# Side-chain swaps in a nanobody against a Cache domain-containing protein

The site on this target, a Cache domain-containing protein from Bacillaceae, poses a mixed chemical problem. Its strands and a neighbouring helix present hydrophobic side chains, while the surrounding loops mix methionines with polar and acidic groups. A binder has to cover the nonpolar surface and also accommodate the charges beside it.

Target sequence: MDREHHQQLLNDFLQSNPEIEAVWSNHLDGTFVYSNPPAGLINAKARPWFIEASKGRTYVSDPYTSALTKRPCITISSPIYDHDRIVGVISVDLSMEMNE

Starting nanobody sequence: QVQLVESGGGLVQAGGSLRLSCAASGFTGDPIVMWWYRQAPGKEREWVAAINAGDGTPWYADSVKGRFTISRDNAKNTVYLQMNSLKPEDTAVYYCNVLQWIGPTGLSRYWGQGTQVTVSA

Computed backbone of the complex, before any changes:
């Protein structure tokens, strides 16, 4: 879970997917590896998206108004695996409206 | 490869009903979210309804709440949109969309070609 490696992968992911408004990753202790835009939250361990993803499930939030874009969006979180072990969580905020 | 085919569109008078279907095939994994969007002439494409493919929770845009119902046939990867109490402002091409996780850091969205719904006064 290297920050520079995640920075490269997650920024490439954001660049390739215009409907994604934010992308971030967490260690299993809830601290952030990388976030774009930068996270205001220090630790995610109490957040539902982190809890569910750290158990091996894909989490999908109810739609909410993005504080960033003022448009409807959802949060999707998924476990990060090293072989068959969960080692972290990856998350995105996805716009429900078409960008471009 | 993934293919989405919408059907069920047509011409209907205001107050009428239509049921749209979206048949999805060629998936290599499970979908995350399945959507209906619409685009009226001269307007941007807008989301209408969505369904969580995992637990079946539906969501609706304010403009269609109480009139439209999204549902899914678990066995067929088919998504439906039941449209009741149709209004002329519902006239649009309706598109199905599927979001799928395709790897550790990959999301893909798949679109159909659309089906025309025309609601006359």

Numbering runs sequentially along each chain and follows no antibody scheme. All structures here are computer models, and every effect on binding is calculated rather than measured.

In the starting complex, CDR1 of the nanobody lies against target Val60, Ile74, Ile76 and Met96, and CDR2 meets the target loop around Asp62. CDR3 spans the target from Leu94 and Ile90 to Phe13 and Glu19, while framework residues cover target Met96 and Met98. Each design makes its swaps in the reference, the best nanobody so far, and is compared with it.

## Design 1: Ile32 to Met

Swapping Ile32 to Met in CDR1 is predicted to weaken binding. The side chain moves from target Ile76 to target Thr58, and binder Trp101 gains contact with target Val92. A long, flexible methionine may fill this spot less well than a compact, branched residue. Ile32 stays.

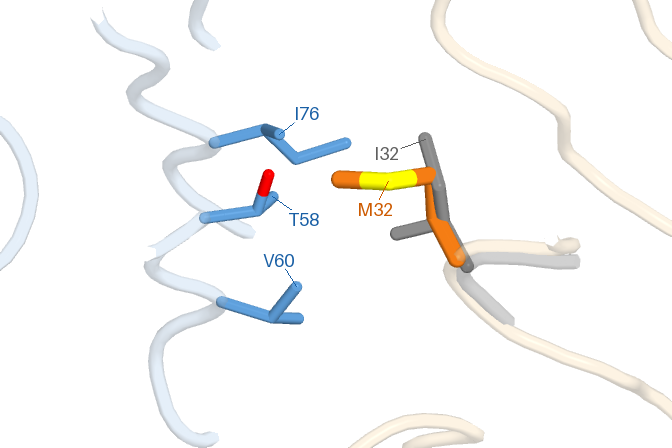
Ile32 to Met near target Thr58, Val60 and Ile76, with the old side chain gray, the new one orange and target residues blue. Each close-up shows one of several predicted models, with close polar atoms joined by dashes; the text counts only contacts that most of the models share.

## Design 2: Ala50 to Glu, Arg109 to Asn

Ala50 to Glu in CDR2, with Arg109 to Asn in CDR3, has a strongly negative predicted effect. In the reference, Ala50 grazes target Met96 and Arg109 lies against target Glu19. The variant yields no reliable pose, so its contacts are unknown. Adding an acid near methionine and removing a cation near glutamate are both plausible liabilities, and neither is kept.

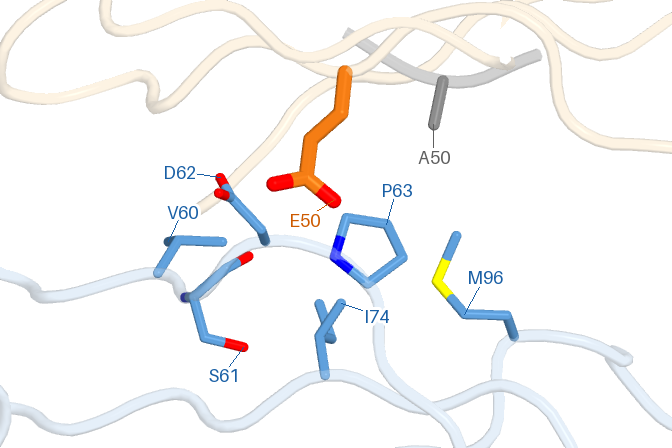
Ala50 to Glu, shown with target Val60, Asp62, Ile74 and Met96.

## Design 3: Thr105 to Ser, Gly106 to Leu

With Thr105 to Ser and Gly106 to Leu in CDR3, predicted binding is essentially unchanged. Ser105 gives up threonine's contact with target Ile90 and only brushes target Phe13. Leu106 is as marginal to Phe13 as glycine is, so the added bulk appears to go unused. The reference stands.

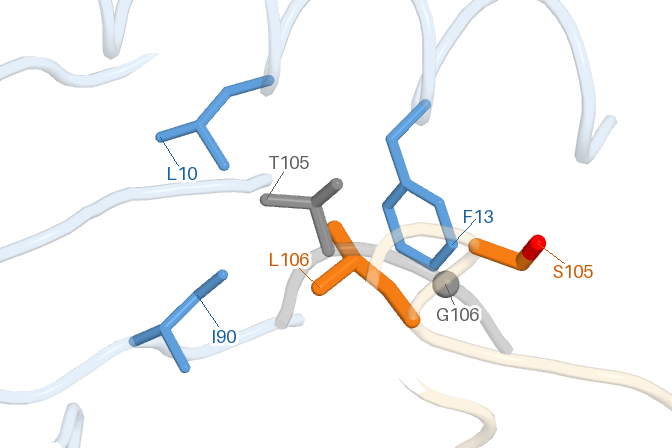
Thr105 to Ser and Gly106 to Leu near target Leu10, Phe13 and Ile90, with the old binder overlaid on the new pose.

## Design 4: Trp35 to Asp, Thr57 to His

Trp35 to Asp in CDR1 and Thr57 to His in CDR2 together are predicted to destabilize the complex severely. Trp35 normally covers target Ile74 and Met96, whereas Thr57 hardly reaches target Asp62. The variant cannot be placed with confidence. Replacing a large ring with a charge on a nonpolar patch is the likelier cause, though the pair cannot be separated. Both are dropped.

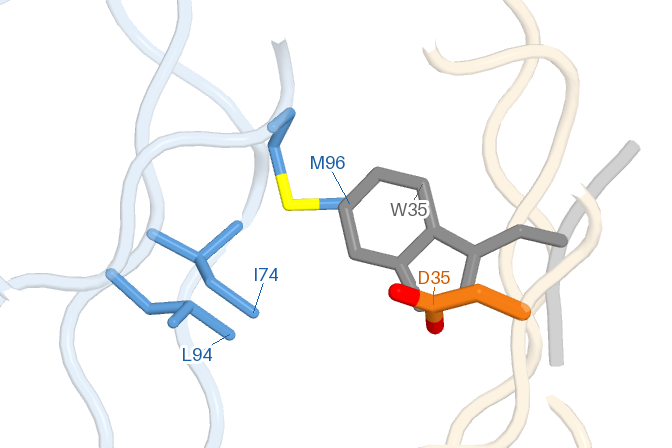
Trp35 to Asp beside target Ile74, Leu94 and Met96.

## Design 5: Ile32 to Phe, Leu99 to Phe

The design with Ile32 to Phe and, in CDR3, Leu99 to Phe scores below the reference. Phe32 loses target Ile76 and finds no steady partner, while Phe99 simply keeps leucine's contact with target Leu94. Binder Trp101 adds target Ile90 and Val92, but the new rings reach nothing new, which suggests a poor fit at position 32. Neither is retained.

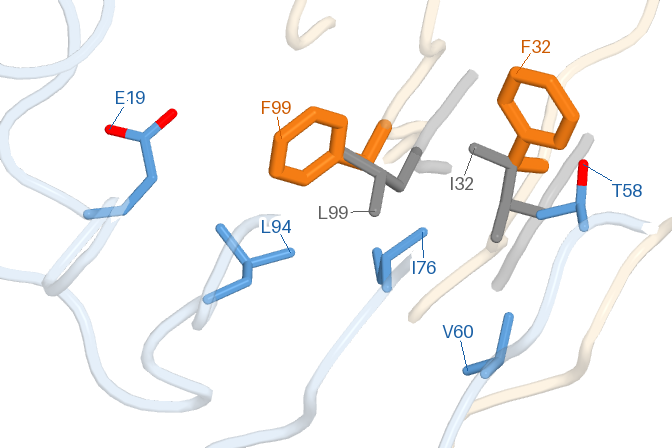
Leu99 to Phe and Ile32 to Phe, with target Glu19, Thr58, Val60, Ile76 and Leu94.

## Design 6: Leu99 to Glu

Leu99 to Glu scores level with the reference. Packing against target Leu94 gives way to a close approach to the like-charged target Glu19. Meanwhile, binder Trp101 gains a hydrogen bond to target Ser78 and contact with Val92. These changes may offset each other, or position 99 may contribute little. The reference keeps Leu99.

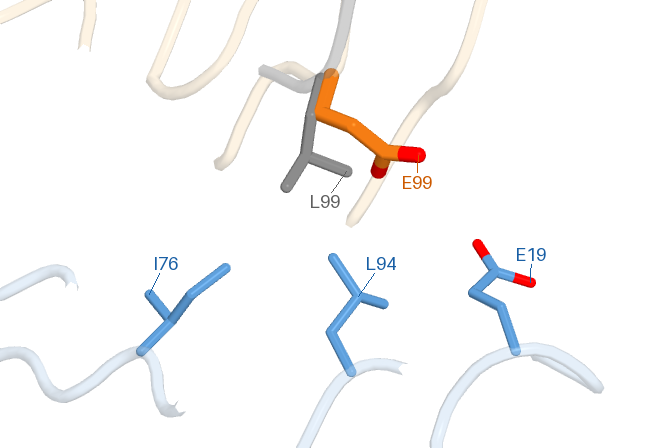
Leu99 to Glu among target Glu19, Ile76 and Leu94.

## Design 7: Ile32 to Phe, Arg109 to Gln

Combining Ile32 to Phe with Arg109 to Gln is expected to hurt binding. The swaps replace the residues that meet target Ile76 and Glu19, and the resulting pose is too uncertain to read. Glutamine can form hydrogen bonds but offers the acid no countercharge. Because Phe32 also appears in the unfavorable design 5, the loss cannot be assigned to Gln109. Both are discarded.

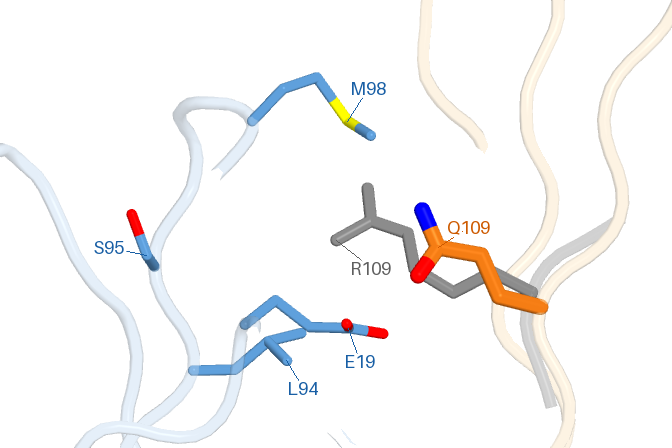
Arg109 to Gln near target Glu19, Leu94, Ser95 and Met98, with the variant overlaid on the earlier pose.

## Design 8: Thr105 to Ile, Arg109 to Lys

Thr105 to Ile with Arg109 to Lys has a neutral predicted effect. Ile105 keeps target Ile90 and extends to Leu9 and Leu10 on the helix, and binder Leu107 picks up target Val92. Lys109 remains against target Glu19, preserving the positive charge. The contacts do not explain why the extra packing brings no net gain, and the reference is unchanged.

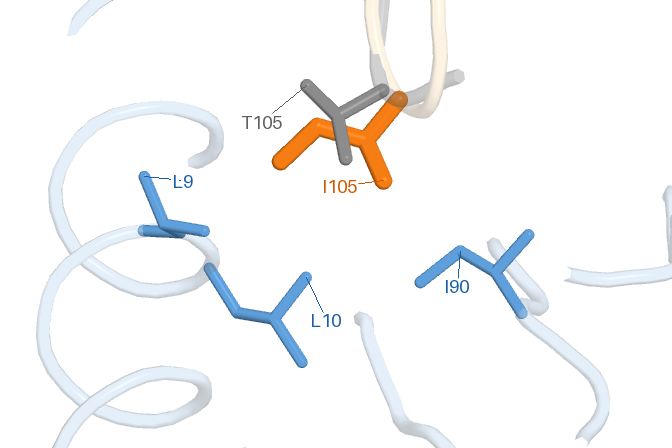
Thr105 to Ile with target Leu9, Leu10 and Ile90.

## Design 9: Val33 to Ile, Trp35 to Phe

Val33 to Ile and Trp35 to Phe, both in CDR1, leave predicted binding about where it is. The smaller Phe35 holds target Met96 but releases Ile74, which the larger Ile33 now reaches alongside target Val60. The two neighbours seem to share out the same hydrophobic surface differently. The pair is not carried forward.

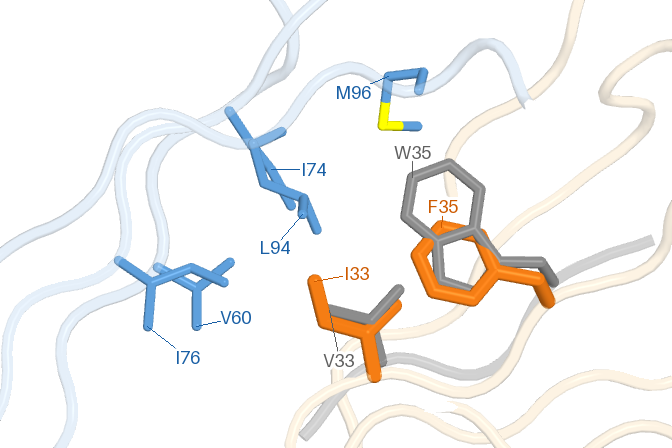
Val33 to Ile and Trp35 to Phe over target Val60, Ile74, Ile76, Leu94 and Met96.

## Design 10: Pro104 to Leu

Pro104 to Leu in CDR3 is predicted to strengthen binding. Proline only skims target Ile90, whereas leucine rests on both Ile80 and Ile90. Binder Trp101 also gains target Ile90 and Val92. The longer aliphatic side chain probably buries more of these strand residues, and removing the proline ring may let the loop settle. This design becomes the reference.

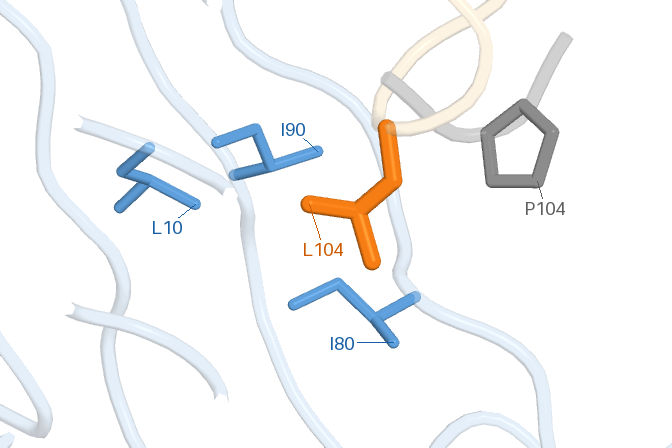
Pro104 to Leu next to target Leu10, Ile80 and Ile90.

## Design 11: Ile32 to Val, Met34 to Ile

Ile32 to Val with Met34 to Ile is expected to help binding. Position 32, which by now lies against target Thr58, keeps that contact as valine. Position 34 has no steady target partner before or after, and binder Arg109 gains target Met98. The contacts say little about the improvement, which may come from how CDR1 sits on the nanobody core. Both swaps enter the reference.

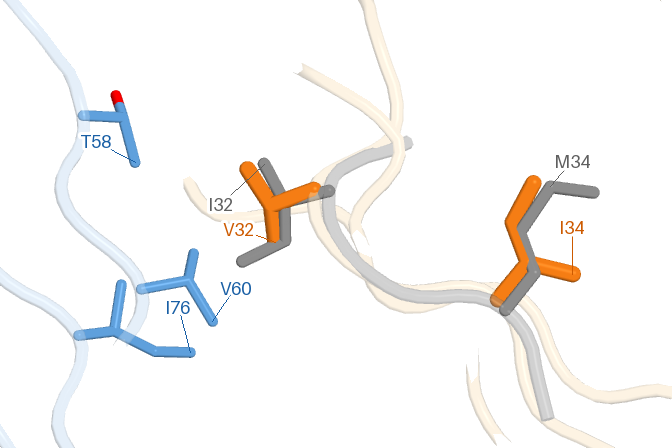
Ile32 to Val and Met34 to Ile, shown with target Thr58, Val60 and Ile76.

## Design 12: Leu99 to Ile, Leu104 to Phe

For Leu99 to Ile with Leu104 to Phe, the predicted effect is negative. Ile99 makes firmer contact with target Leu94 than leucine does. Phe104 keeps target Ile80 and Ile90 and also reaches His6, Leu9 and Leu10. Wider contact therefore does not guarantee a better fit. The ring may crowd the helix, or isoleucine may suit the loop poorly. Both leucines stay.

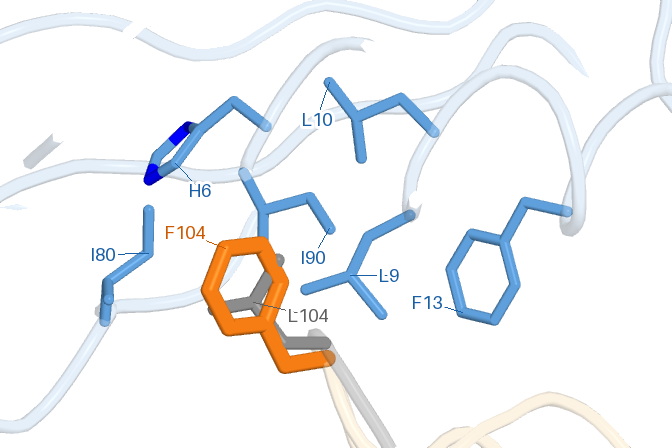
Leu104 to Phe among target His6, Leu9, Leu10, Phe13, Ile80 and Ile90.

## Design 13: Trp101 to Leu, Arg109 to His

Trp101 to Leu and Arg109 to His, both in CDR3, are together predicted to destabilize the complex. Leu101 stays on target Ile76 and Ile90 and hydrogen-bonds to Ser78 through the backbone, but loses tryptophan's reach to Phe13 and Val92. His109 trades arginine's salt bridge with target Glu19, and its contact with Met98, for target Phe13 and a hydrogen bond to Asn17.

The pose also shifts. Binder Arg45 takes over Glu19, but binder Trp35 and Tyr37 lose their hold on target Met96, and Tyr37 leaves Met98. The original pair may help keep the whole nanobody in register, and it is retained.

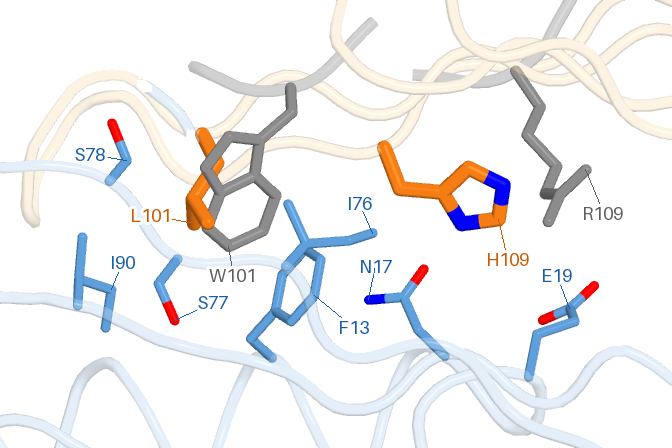
Trp101 to Leu and Arg109 to His, with target Phe13, Asn17, Glu19, Ile76, Ser78 and Ile90.

## Design 14: Val32 to Leu, Leu107 to Asp

Val32 to Leu, paired with Leu107 to Asp in CDR3, scores far below the reference. Leu32 adds target Val60 and Ile76 to Thr58. Asp107 loses leucine's packing on target Asn17 and Ile20, remaining only at the fringe of Phe13 and Asn17. Binder Trp101 also loses target Ile90, and Arg109 loses target Met98. A carboxylate beside nonpolar residues is the more obvious suspect, although Leu32 may contribute. Neither is kept.

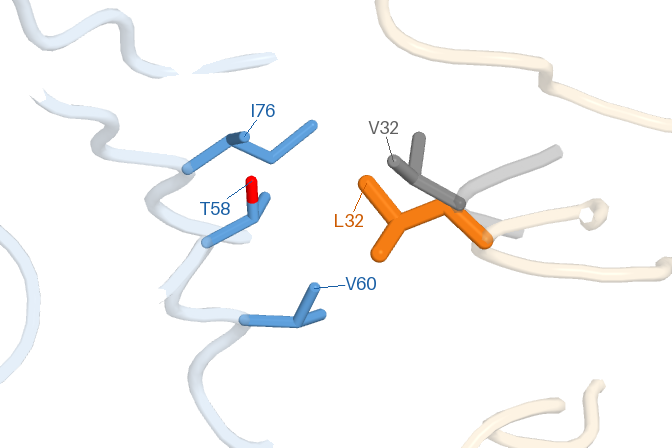
Val32 to Leu beside target Thr58, Val60 and Ile76.

## Design 15: Asn52 to Ile, Thr105 to Ser

Asn52 to Ile in CDR2, with Thr105 to Ser, is predicted to weaken binding. Asparagine scarcely meets target Val60, while isoleucine contacts Val60, Pro63, Ile74 and Met96. Position 105 has no steady partner in either form. However, the hydrogen bonds from binder Tyr37 to the target Met96 backbone and from binder Trp59 to target Asp62 disappear, as does binder Trp47's contact with Met96. Ile52 may wedge these established partners apart. The reference stands.

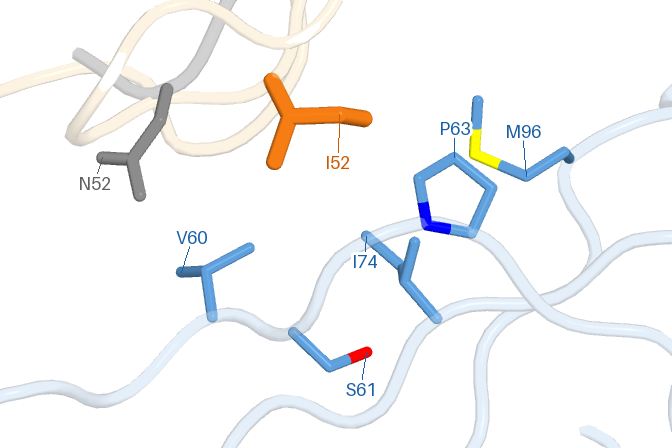
Asn52 to Ile with target Val60, Ser61, Pro63, Ile74 and Met96.

## Design 16: Gly103 to Ala, Gly106 to Asp

Gly103 to Ala and Gly106 to Asp in CDR3 are jointly predicted to stabilize the complex. Ala103 loses glycine's faint contacts with target Phe13, Ser78 and Ile90, and Asp106 remains peripheral to Phe13. Binder Trp101 exchanges its hydrogen bond to target Ser78 for packing on Ser77 and Ser91, and binder Val33 regains target Val60. Any benefit seems indirect, perhaps because replacing glycines restricts the loop's shape. The pair joins the reference.

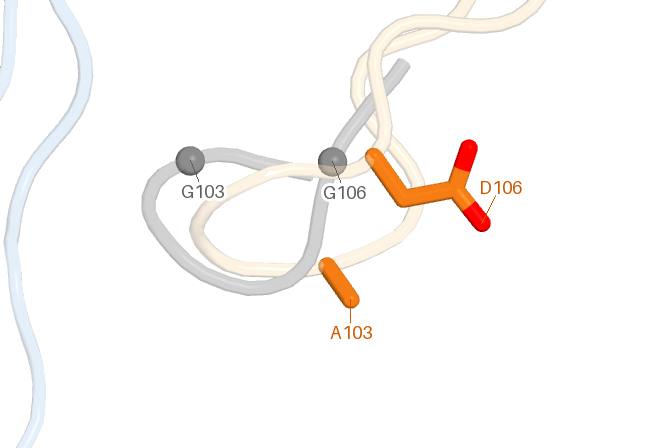
Gly103 to Ala and Gly106 to Asp, with the old binder overlaid on the new pose and no target residue near enough to draw.

## Design 17: Val33 to Tyr, Trp101 to Ile

Val33 to Tyr with Trp101 to Ile is expected to hurt binding badly. In the reference, Val33 sits on target Val60, and Trp101 spreads across target Ile76 to Ser78 and Ile90 to Val92. No dependable pose emerges for the variant. Isoleucine is probably too small to span both strands, and tyrosine may be too large beside Val60. Both are dropped.

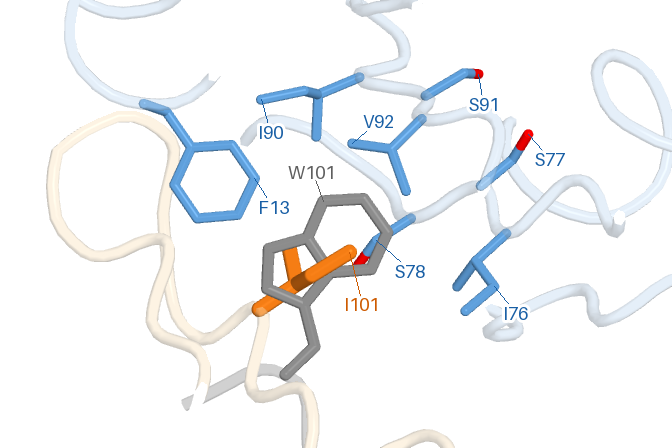
Trp101 to Ile with target Phe13, Ile76, Ser77, Ser78, Ile90, Ser91 and Val92.

## Design 18: Leu107 to Asn

Leu107 to Asn alone has a large negative predicted effect. Leucine lies against target Phe13, whereas asparagine merely brushes target Asn17. Despite small gains elsewhere, binder Val33 and Trp59 both lose target Val60, on the far side of the interface. Asparagine is close to leucine in size and is uncharged, so this result and design 14 suggest that the position needs nonpolar character. Leu107 stays.

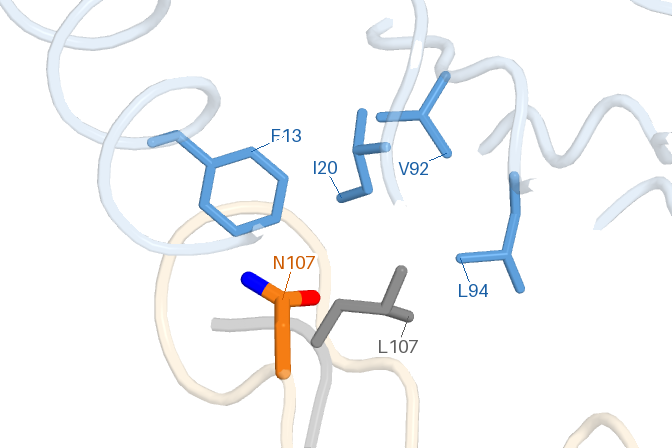
Leu107 to Asn near target Phe13, Ile20, Val92 and Leu94.

## Design 19: Gly56 to Asp, Pro58 to Thr

Gly56 to Asp and Pro58 to Thr in CDR2 make no appreciable difference to predicted binding. Neither binder position engages the target steadily before or after, which probably explains the tolerance. The swaps are not adopted.

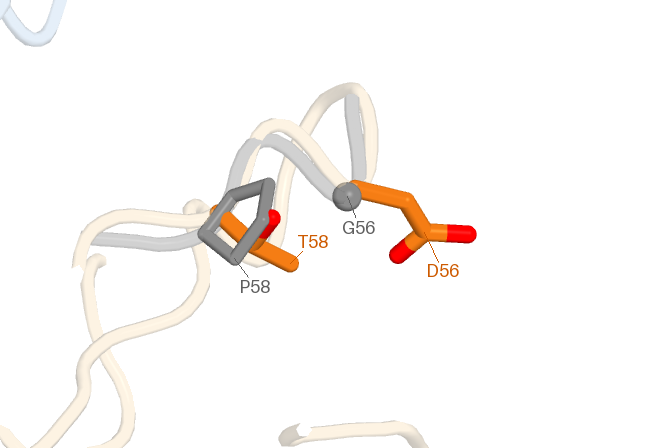
Gly56 to Asp and Pro58 to Thr, with no target residue near enough to draw.

## The final design

Design 16 is the best overall. It scores far above the starting nanobody, and its interface is modelled with confidence. It carries Ile32 to Val, Met34 to Ile, Gly103 to Ala, Pro104 to Leu and Gly106 to Asp.

Final sequence: QVQLVESGGGLVQAGGSLRLSCAASGFTGDPVVIWWYRQAPGKEREWVAAINAGDGTPWYADSVKGRFTISRDNAKNTVYLQMNSLKPEDTAVYYCNVLQWIALTDLSRYWGQGTQVTVSA

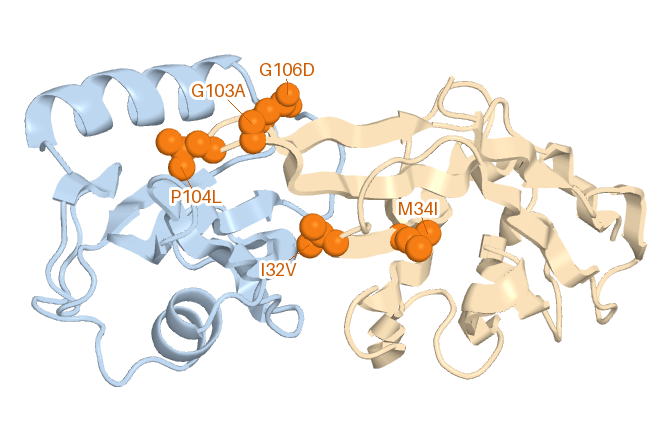
The final complex, with the target pale blue, the binder pale orange and side chains that differ from the start as orange spheres.

## What this target wants from a binder

The predictions favor a CDR3 that covers the target's strands and adjacent helix with well-fitted hydrophobic groups. Single swaps give the clearest support to Leu104, on target Ile80 and Ile90, and Leu107, on target Phe13. Paired swaps point to a broad aromatic ring at 101, spanning target Ile76 to Val92 across neighbouring strands, and a positive charge at 109 beside target Glu19.

Elsewhere, the favored designs keep compact, branched residues at 32 and 33 against target Thr58, Val60 and Ile76, and an aromatic at 35 over Met96. Binder Tyr37, Trp47 and Trp111 cover the target methionines, and Tyr37 and Trp59 supply hydrogen bonds to target Met96 and Asp62, although none of these is varied directly. Replacing the CDR3 glycines with Ala103 and Asp106 is also favored, with little direct contact.

The predictions argue against polar residues at 107 and methionine at 32. Less directly, they disfavor acids at 35 or 50, smaller residues at 101, loss of the charge at 109, and added bulk at 32, 52 or beyond leucine at 104, even where that bulk touches more of the target.